The target is the bacterial UPF0235 protein GXZ75_10815.

Target sequence: MSVINISEKDGKVTFKVKVQPRASKNELAGILGDEVKIRITAPPVDGEANKGVIRFFADLFQVPKAAVTIVSGLSSRSKTVEISGVNTSEVLKVLKK

Starting antibody Fv, with heavy (HC) and light (LC) chains each numbered sequentially: VH: QITLKESGPTLVKPTQTLTLTCSFSGFSLSTDGVGVGWIRQPPGKALEWLALITFQDIKYHTTSLKTRLTISKDTSKNQVVLTMTNMDPVDTATYYCARVLSNDDTGNRRIDIWGQGTTVTVSS VL: ELVLTQPPSVSAAPGQKVTISCSGSSSLMGRTYLSWYQQLPGTAPKLLIYDNNQRPSGIPDRFSGSKSGTSATLGITGLQTGDEADYYCGTGGFLLEPGVFGGGTELTVL

This is the structural model for those sequences.
């Protein structure tokens, strides 16, 4: 059983994400190591993949896009995502393992 | 012309399972930012959210009813199905299906088009 | 607990202005956007206001919405007898919940 790398500070939760761009649909794709794997339809060019990641998690958590930030890995398929106004328990319930 | 219509039994007995179908036209549940939700209203009482299913097949259920509710979609038939187990007289209500839209800028959702509703009575 | 509170009833004369309040916890109100729905007698609800203050196409500008702190307000000016209805505030979804409705407010036009 993989354990997601997740932490909480100052009302913000961060976790690691592995991104597969140019997919046929947006979806959660399980856990890969300590990262949440997602597939997104956006191409892997310039800010498009990052916009796709932000929108995906905003939709999934039903929070404003402004509450979702990529805090590291802007040019990498391995990113750290931060969500404001949530706690770790809430995030884990949404990610479903 | 966007329409949603609820169909299913109007009378069920206590402990039975209710299955309602939302048949819609004028939009597709494959469209980005679109979802279909179920809301009920007991006679003379407030609106109550039940469940939501999105174009990505992401599902949400009101926590107090989660173990009794199942929501699914058939995008090719333009249908969404709600199943509610172990019906009780307190579940007597008008049940609505509705189109739910996401705001592209904020990500926030709202109900923009409602079905006419179907009244379900739970009685022996 | 996710609760939105509305007064059970309000009334005003034709041509006047009325406001309907909707309040909730700072946690709920700080994490969500508010919509307002009108339910005329014997009919399904209709969207009046979304994202706190936005009117969908076809809703006259005498309907307005605002949100500040833990409170949201629906304003209706130039009241008409056809405005007599139940009014609900509601959130969009949040995390695992599809959304929340207030208890509704019955508007009587006298």
């Amino acid at each position: 059983m993989s354990v997601i790398n997740i932490s909480e500070k100052d009302g913000k939760v961060t976790f690691k994400v592995k991104v597969q761009p140019r997919a046929s649909k947006n979806e959660l794709a399980g856990i890969l190591g300590d990262e949440v794997k997602i597939r997104i339809t956006a191409p892997p060019v310039d800010g498009e993949a990052n916009k796709g990641v932000i929108r995906f998690f905003a939709d999934l958590f039903q929070v404003p896009k402004a509450a979702v930030t990529i805090v590291s890995g802007l040019s990498s398929r391995s990113k750290t995502v931060e969500i404001s106004g949530v706690n770790t328990s809430e995030v884990l319930k949404v990610l479903k393992k | 012309q966007i329409t949603l219509k609820e169909s299913g039994p109007t009378l069920v007995k206590p402990t039975q399972t209710l299955t309602l179908t939302c048949s819609f036209s004028g939009f597709s549940l494959s469209t980005d930012g679109v979802g279909v939700g179920w809301i009920r209203q007991p006679p003379g009482k407030a609106l109550e959210w039940l469940a939501l299913i999105t174009f990505q097949d992401i599902k949400y259920h009101t926590t107090s009813l989660k173990t009794r509710l199942t929501i699914s979609k058939d995008t090719s038939k333009n249908q969404v199905v709600l199943t509610m187990t172990n019906m009780d007289p307190v579940d007597t209500a008008t049940y609505y299906c509705a189109r739910v839209l996401s705001n592209d800028d904020t990500g926030n959702r709202r109900i923009d088009i409602w079905g006419q509703g179907t009244t379900v009575t739970v009685s022996s | 607990e996710l609760v939105l509170t509305q007064p059970p009833s309000v009334s005003a004369a034709p041509g006047q202005k009325v406001t309907i309040s909707c309040s909730g916890s700072s946690s709920l109100m700080g994490r969500t956007y508010l919509s307002w729905y009108q339910q005329l007698p014997g009919t399904a609800p209709k969207l009046l206001i979304y994202d706190n203050n936005q009117r969908p196409s076809g809703i006259p500008d005498r309907f307005s919405g605002s949100k500040s702190g833990t409170s949201a307000t629906l304003g209706i000016t130039g009241l008409q007898t056809g405005d007599e209805a139940d009014y609900y505030c509601g959130t969009g979804g949040f995390l695992l919940e599809p959304g929340v409705f207030g208890g509704g407010t019955e508007l009587t036009v006298l």

All structures and binding outcomes are predictions from modelled interfaces, not measurements.

## Variant 1: LC G93E

LC G93E appears highly detrimental to predicted binding. In the template, initially the starting design, this CDR-L3 glycine only grazes target Q62. With glutamate, the complex cannot be modelled reliably, perhaps because there is no room for a large, charged side chain.

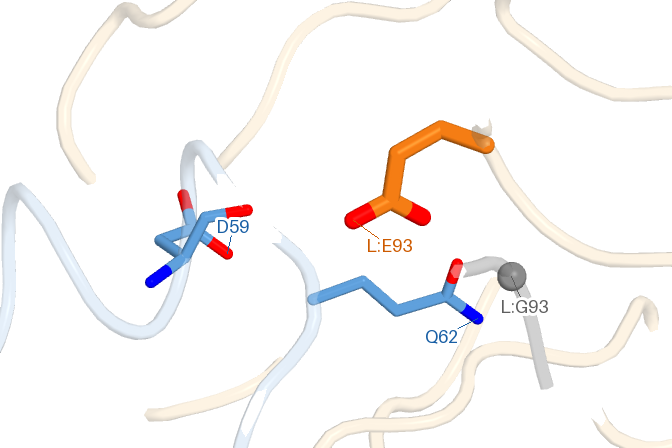
LC G93E near target D59 and Q62, with the old side chain gray, the new one orange and target residues blue. Throughout, dashed lines are the polar contacts of just the one model drawn; a bond that most other predictions lack is treated as absent in the text.

## Variant 2: HC D32Q, LC F94Y, LC E97Y

What HC D32Q, LC F94Y and LC E97Y do together is sharply reduce predicted binding. In CDR-H1, Q32 packs against target R55 and hydrogen-bonds to target N26, but forfeits the R55 salt bridge. LC Y94 remains marginal, and LC Y97 loses a backbone hydrogen bond to target Q62. The missing charge may matter, but no substitution is isolated.

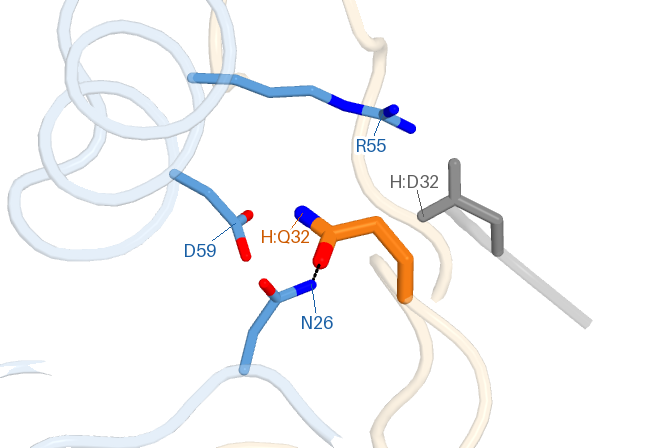
HC D32Q with target N26, R55 and D59.

## Variant 3: HC R109G

Put simply, HC R109G is predicted to make the antibody bind far less tightly. The CDR-H3 arginine hydrogen-bonds to target Q62, and without it no dependable binding mode emerges. Glycine probably both removes an anchor and loosens the loop.

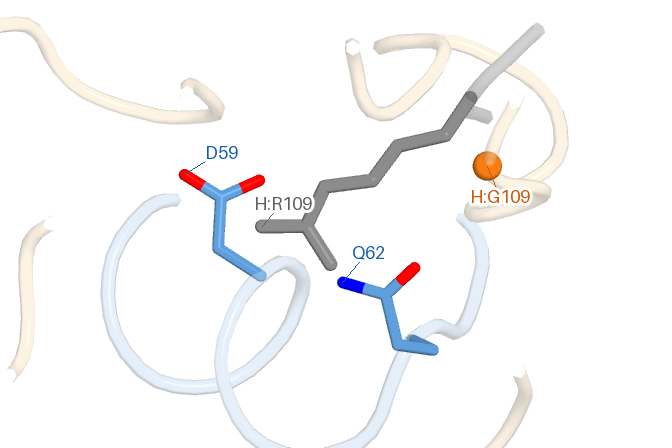
HC R109G with target D59 and Q62.

## Variant 4: LC L96Q

The LC L96Q variant is set aside, with weaker predicted binding. Both side chains lie against target K93 and V94, but polar glutamine presumably suits their aliphatic surfaces less well. Neighbouring LC L95 also loses its backbone hydrogen bond with target F61.

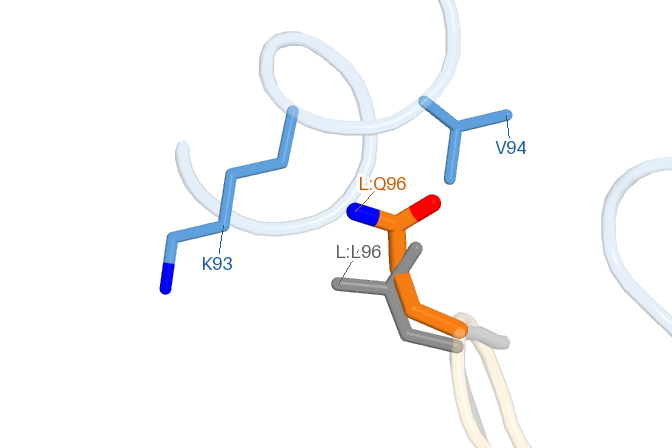
LC L96Q with target K93 and V94.

## Variant 5: HC D32S, LC G93S, LC L95E

Combining HC D32S, LC G93S and LC L95E amounts to a large predicted loss, with no reliable complex. In the template, HC D32 pairs with target R55, LC G93 skirts target Q62, and LC L95 rests on target F61, E90 and V94. Losing the salt bridge, crowding the loop and placing an acid beside E90 could each contribute.

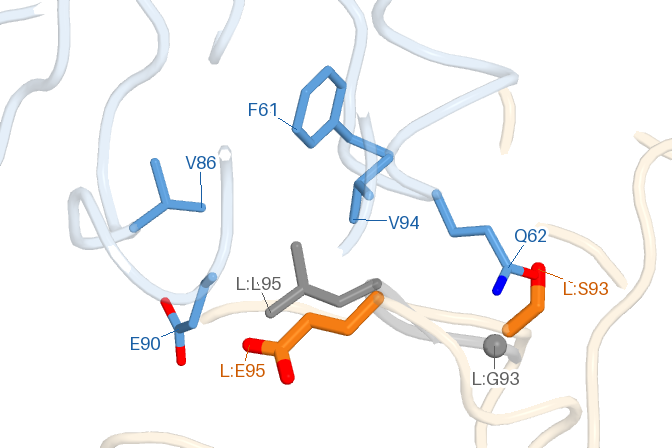
LC L95E and G93S overlaid on the template's pose, near target F61, Q62, E90 and V94.

## Variant 6: HC I58L

On this prediction, HC I58L would make binding stronger. The CDR-H2 isoleucine contacts target L60, whereas leucine also reaches D59. Moving the branch outward seems to fit this helix better in the present context. The variant becomes the template.

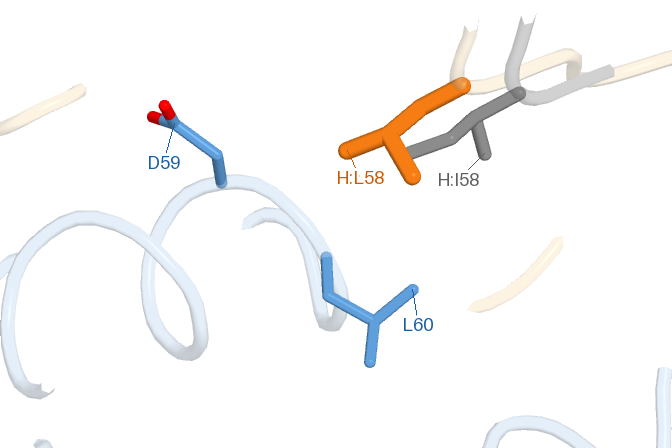
HC I58L with target D59 and L60.

## Variant 7: HC Q56M

HC Q56M appears beneficial to modelled binding. Glutamine touches target N26 and D59, and methionine extends this to R55 and F56, suggesting that a flexible, nonpolar chain suits the patch. Nearby, HC T54 gains a hydrogen bond to target D59, and HC F55 meets target R55. Although CDR-L3 gives up backbone hydrogen bonds to target F61 and Q62, the substitution is carried forward.

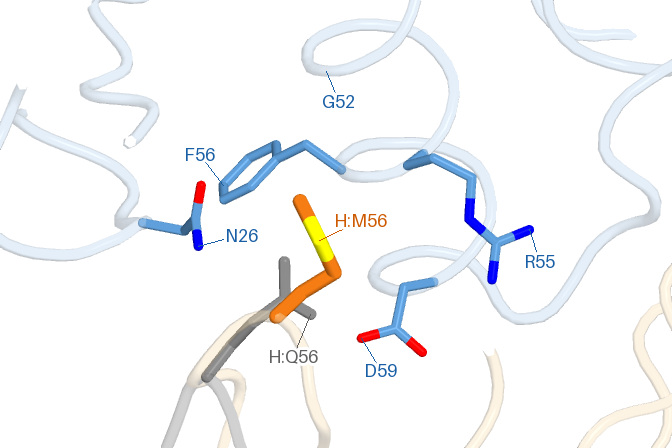
HC Q56M with target N26, R55, F56 and D59.

## Variant 8: LC L95K

The effect of LC L95K is to reduce predicted binding severely. Leucine packs against target E90 and hydrogen-bonds through its backbone to Q62. Lysine might have paired with E90 but makes no lasting contact, implying that the site favors hydrophobic packing over charge.

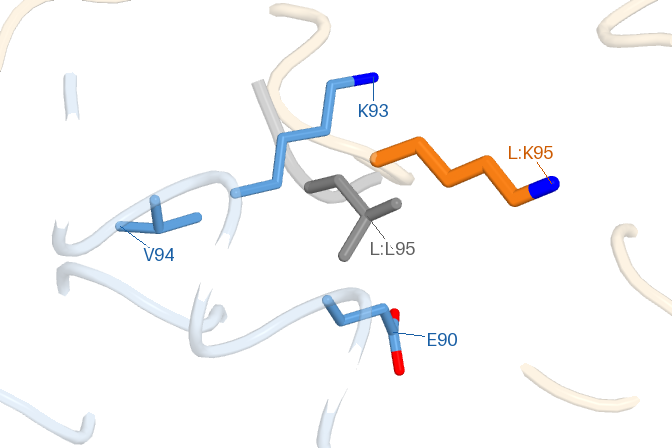
LC L95K with target E90, K93 and V94.

## Variant 9: HC F55Y

In short, HC F55Y leaves predicted binding about as tight as before. The ring shifts from target R55 to D59, and HC D104 loses its salt bridge to R55. Either aromatic residue seems acceptable, and the template keeps phenylalanine.

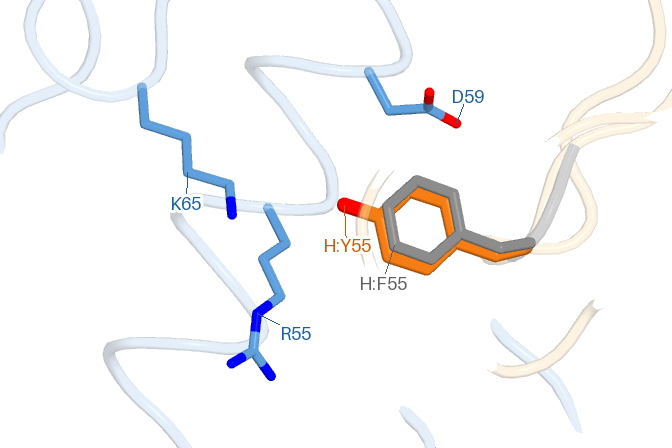
HC F55Y with target R55, D59 and K65.

## Variant 10: HC L58R

The HC L58R variant is dropped, as it is predicted to bind far worse. Leucine now covers target F56, D59 and L60, while arginine retains only L60. Despite the nearby acid, this largely hydrophobic patch apparently disfavors a long, charged chain.

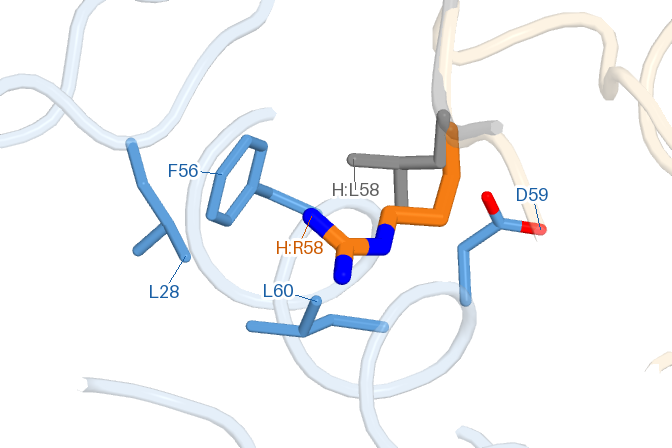
HC L58R with target F56, D59 and L60.

## Variant 11: HC L58I, HC Y60R, LC E97K

Taken together, HC L58I, HC Y60R and LC E97K are a gain for predicted binding. The restored isoleucine covers the same target residues as leucine. HC R60 keeps tyrosine's hydrogen bond to the target backbone at L60 but not at D59, and LC position 97 still only brushes target Q62.

Elsewhere, LC G92 gains a backbone hydrogen bond to target Q62, while HC D104 loses its salt bridge to target R55. These contacts do not clearly explain the gain or single out a substitution. All three enter the template.

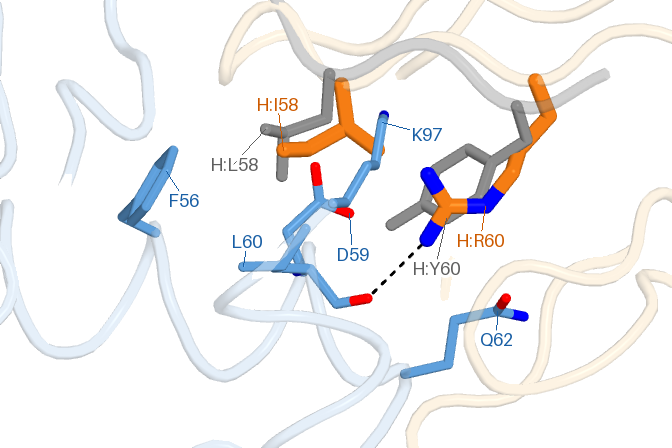
HC L58I and Y60R with target F56, D59, L60 and Q62.

## Variant 12: HC T54A, R60G, R109K

As modelled, HC T54A, R60G and R109K would make binding much weaker. Alanine cannot keep threonine's hydrogen bond to target D59, and glycine loses hold of target L60. Lysine preserves the salt bridge that arginine now makes with target D59, but not its hydrogen bonds to the D59 backbone and Q62. The penalty may be shared among these polar losses.

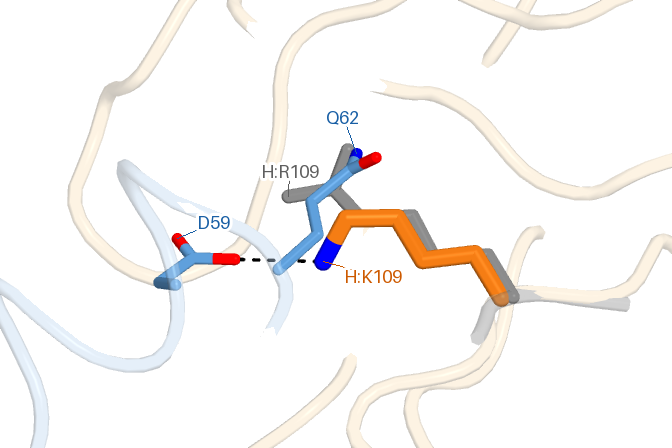
HC R109K with target D59 and Q62.

## Variant 13: HC S30D, T54S, M56F

HC S30D, T54S and M56F appear strongly detrimental to computed binding. Position 30 stays off the interface. Serine keeps the hydrogen bond to target D59 but lacks threonine's methyl group and its packing. Phenylalanine meets the same residues as methionine, yet HC F55 loses its packing and HC D57 its hydrogen bond to the target N26 backbone, suggesting a disturbed CDR-H2.

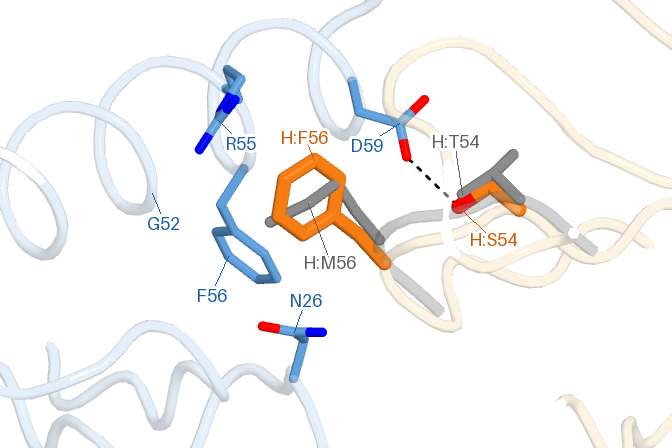
HC M56F and T54S with target N26, R55, F56 and D59.

## Variant 14: HC T106V, HC R109S, LC L95P

What HC T106V, HC R109S and LC L95P do is greatly reduce predicted binding, leaving no trustworthy model of the complex. The threonine is peripheral, whereas the arginine grips target D59 and Q62 and the leucine lies on target E90 and V94. Losing the latter two is the likelier cause, though their effects are not separated.

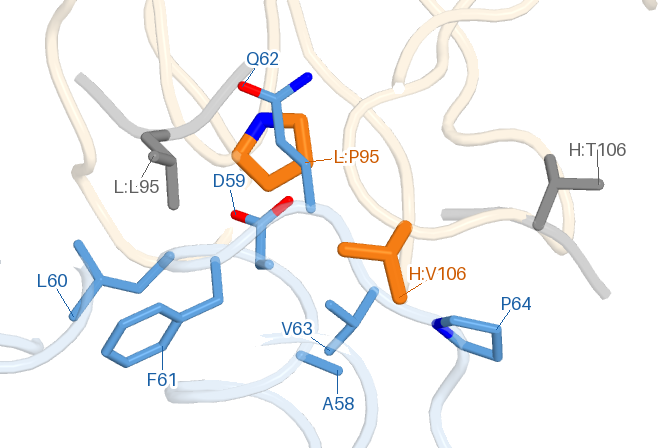
LC L95P and HC T106V overlaid on the template's pose, beside target A58 to P64.

## Variant 15: HC D32E

Put simply, HC D32E is expected to leave the antibody binding much as before. Both acids form salt bridges with target R55 and K65, and glutamate adds packing against K65. Charge seems to matter more than length, and the template retains aspartate.

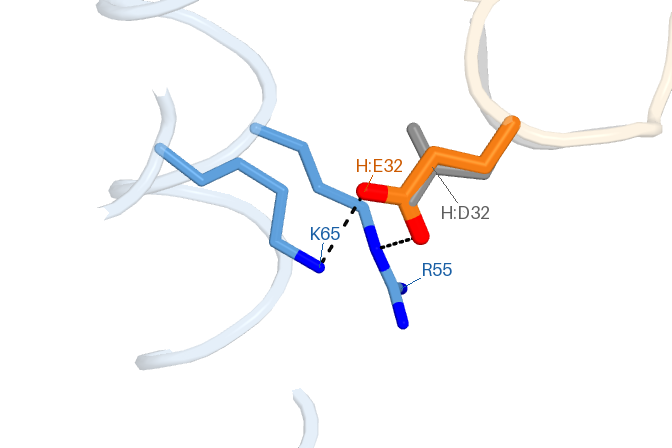
HC D32E with target R55 and K65.

## Variant 16: HC M56F

The HC M56F variant is not retained, since its predicted binding is worse. The ring still contacts target N26, R55, F56 and D59, but HC F55 and D57 suffer the same losses as in variant 13. Its rigid bulk probably displaces these neighbours. The milder decline here suggests that HC S30D, T54S or both added to the earlier penalty.

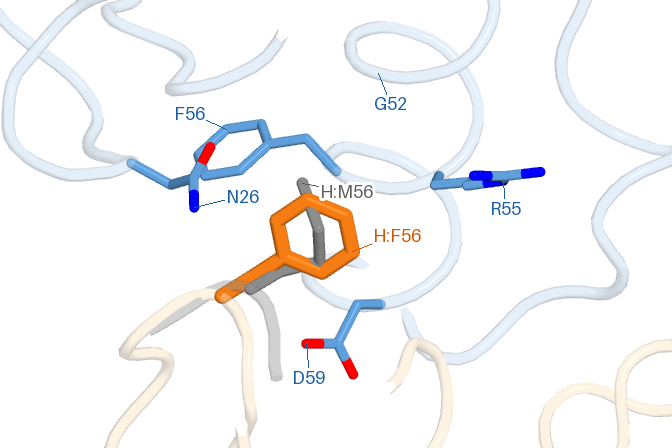
HC M56F with target N26, R55, F56 and D59.

## Variant 17: HC S102T, HC R109K, LC L95F

HC S102T, HC R109K and LC L95F jointly represent a loss for predicted binding. HC position 102 makes no stable contact either way, and LC F95 extends its packing to target F61 and V86. HC K109 keeps the salt bridge to target D59 but loses the backbone hydrogen bond there and its hold on Q62. Lysine is thus a plausible, unproven cause.

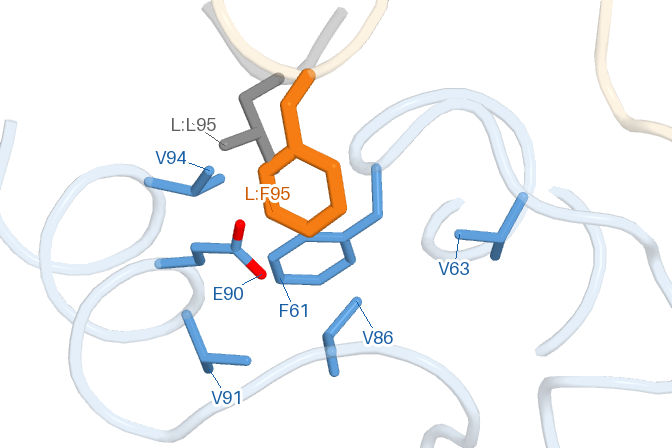
LC L95F with target F61, V86, E90 and V94.

## Variant 18: HC T54Y

On this prediction, HC T54Y would make binding far weaker. Threonine packs against and hydrogen-bonds to target D59, whereas tyrosine merely grazes target Q62. The ring is probably too large to place its hydroxyl where threonine does.

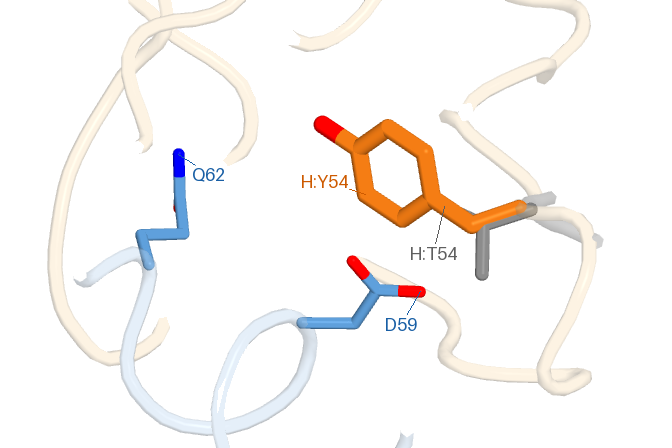
HC T54Y with target D59 and Q62.

## The resulting design and the target's preferences

The best design is variant 11, predicted to bind far better than the start, with a confidently modelled interface. It carries HC Q56M, HC Y60R and LC E97K, with HC position 58 back at isoleucine.

Final sequence: VH: QITLKESGPTLVKPTQTLTLTCSFSGFSLSTDGVGVGWIRQPPGKALEWLALITFMDIKRHTTSLKTRLTISKDTSKNQVVLTMTNMDPVDTATYYCARVLSNDDTGNRRIDIWGQGTTVTVSS VL: ELVLTQPPSVSAAPGQKVTISCSGSSSLMGRTYLSWYQQLPGTAPKLLIYDNNQRPSGIPDRFSGSKSGTSATLGITGLQTGDEADYYCGTGGFLLKPGVFGGGTELTVL

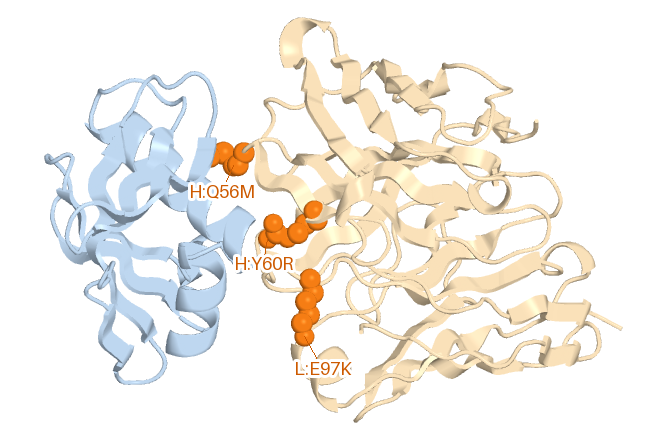
The final complex, with the target pale blue, the binder pale orange and side chains that differ from the start as orange spheres.

The predictions favor a binder centred on target R55 to Q62. Its polar anchors are an arginine at HC 109 spanning target D59 and Q62, a compact threonine at HC 54 against D59, and either acid at HC 32 facing target R55 and K65. Packing is best supplied by flexible methionine at HC 56, isoleucine or leucine at HC 58 over target F56 and L60, phenylalanine or tyrosine at HC 55, and leucines at LC 95 and 96 around target V94. HC R60 and LC K97 are supported only in combination with HC I58.

The predictions disfavor charged or polar replacements at HC 58, LC 95 and LC 96, aromatic bulk at HC 54 and 56, glutamate in place of LC G93, and loss of the arginine at HC 109.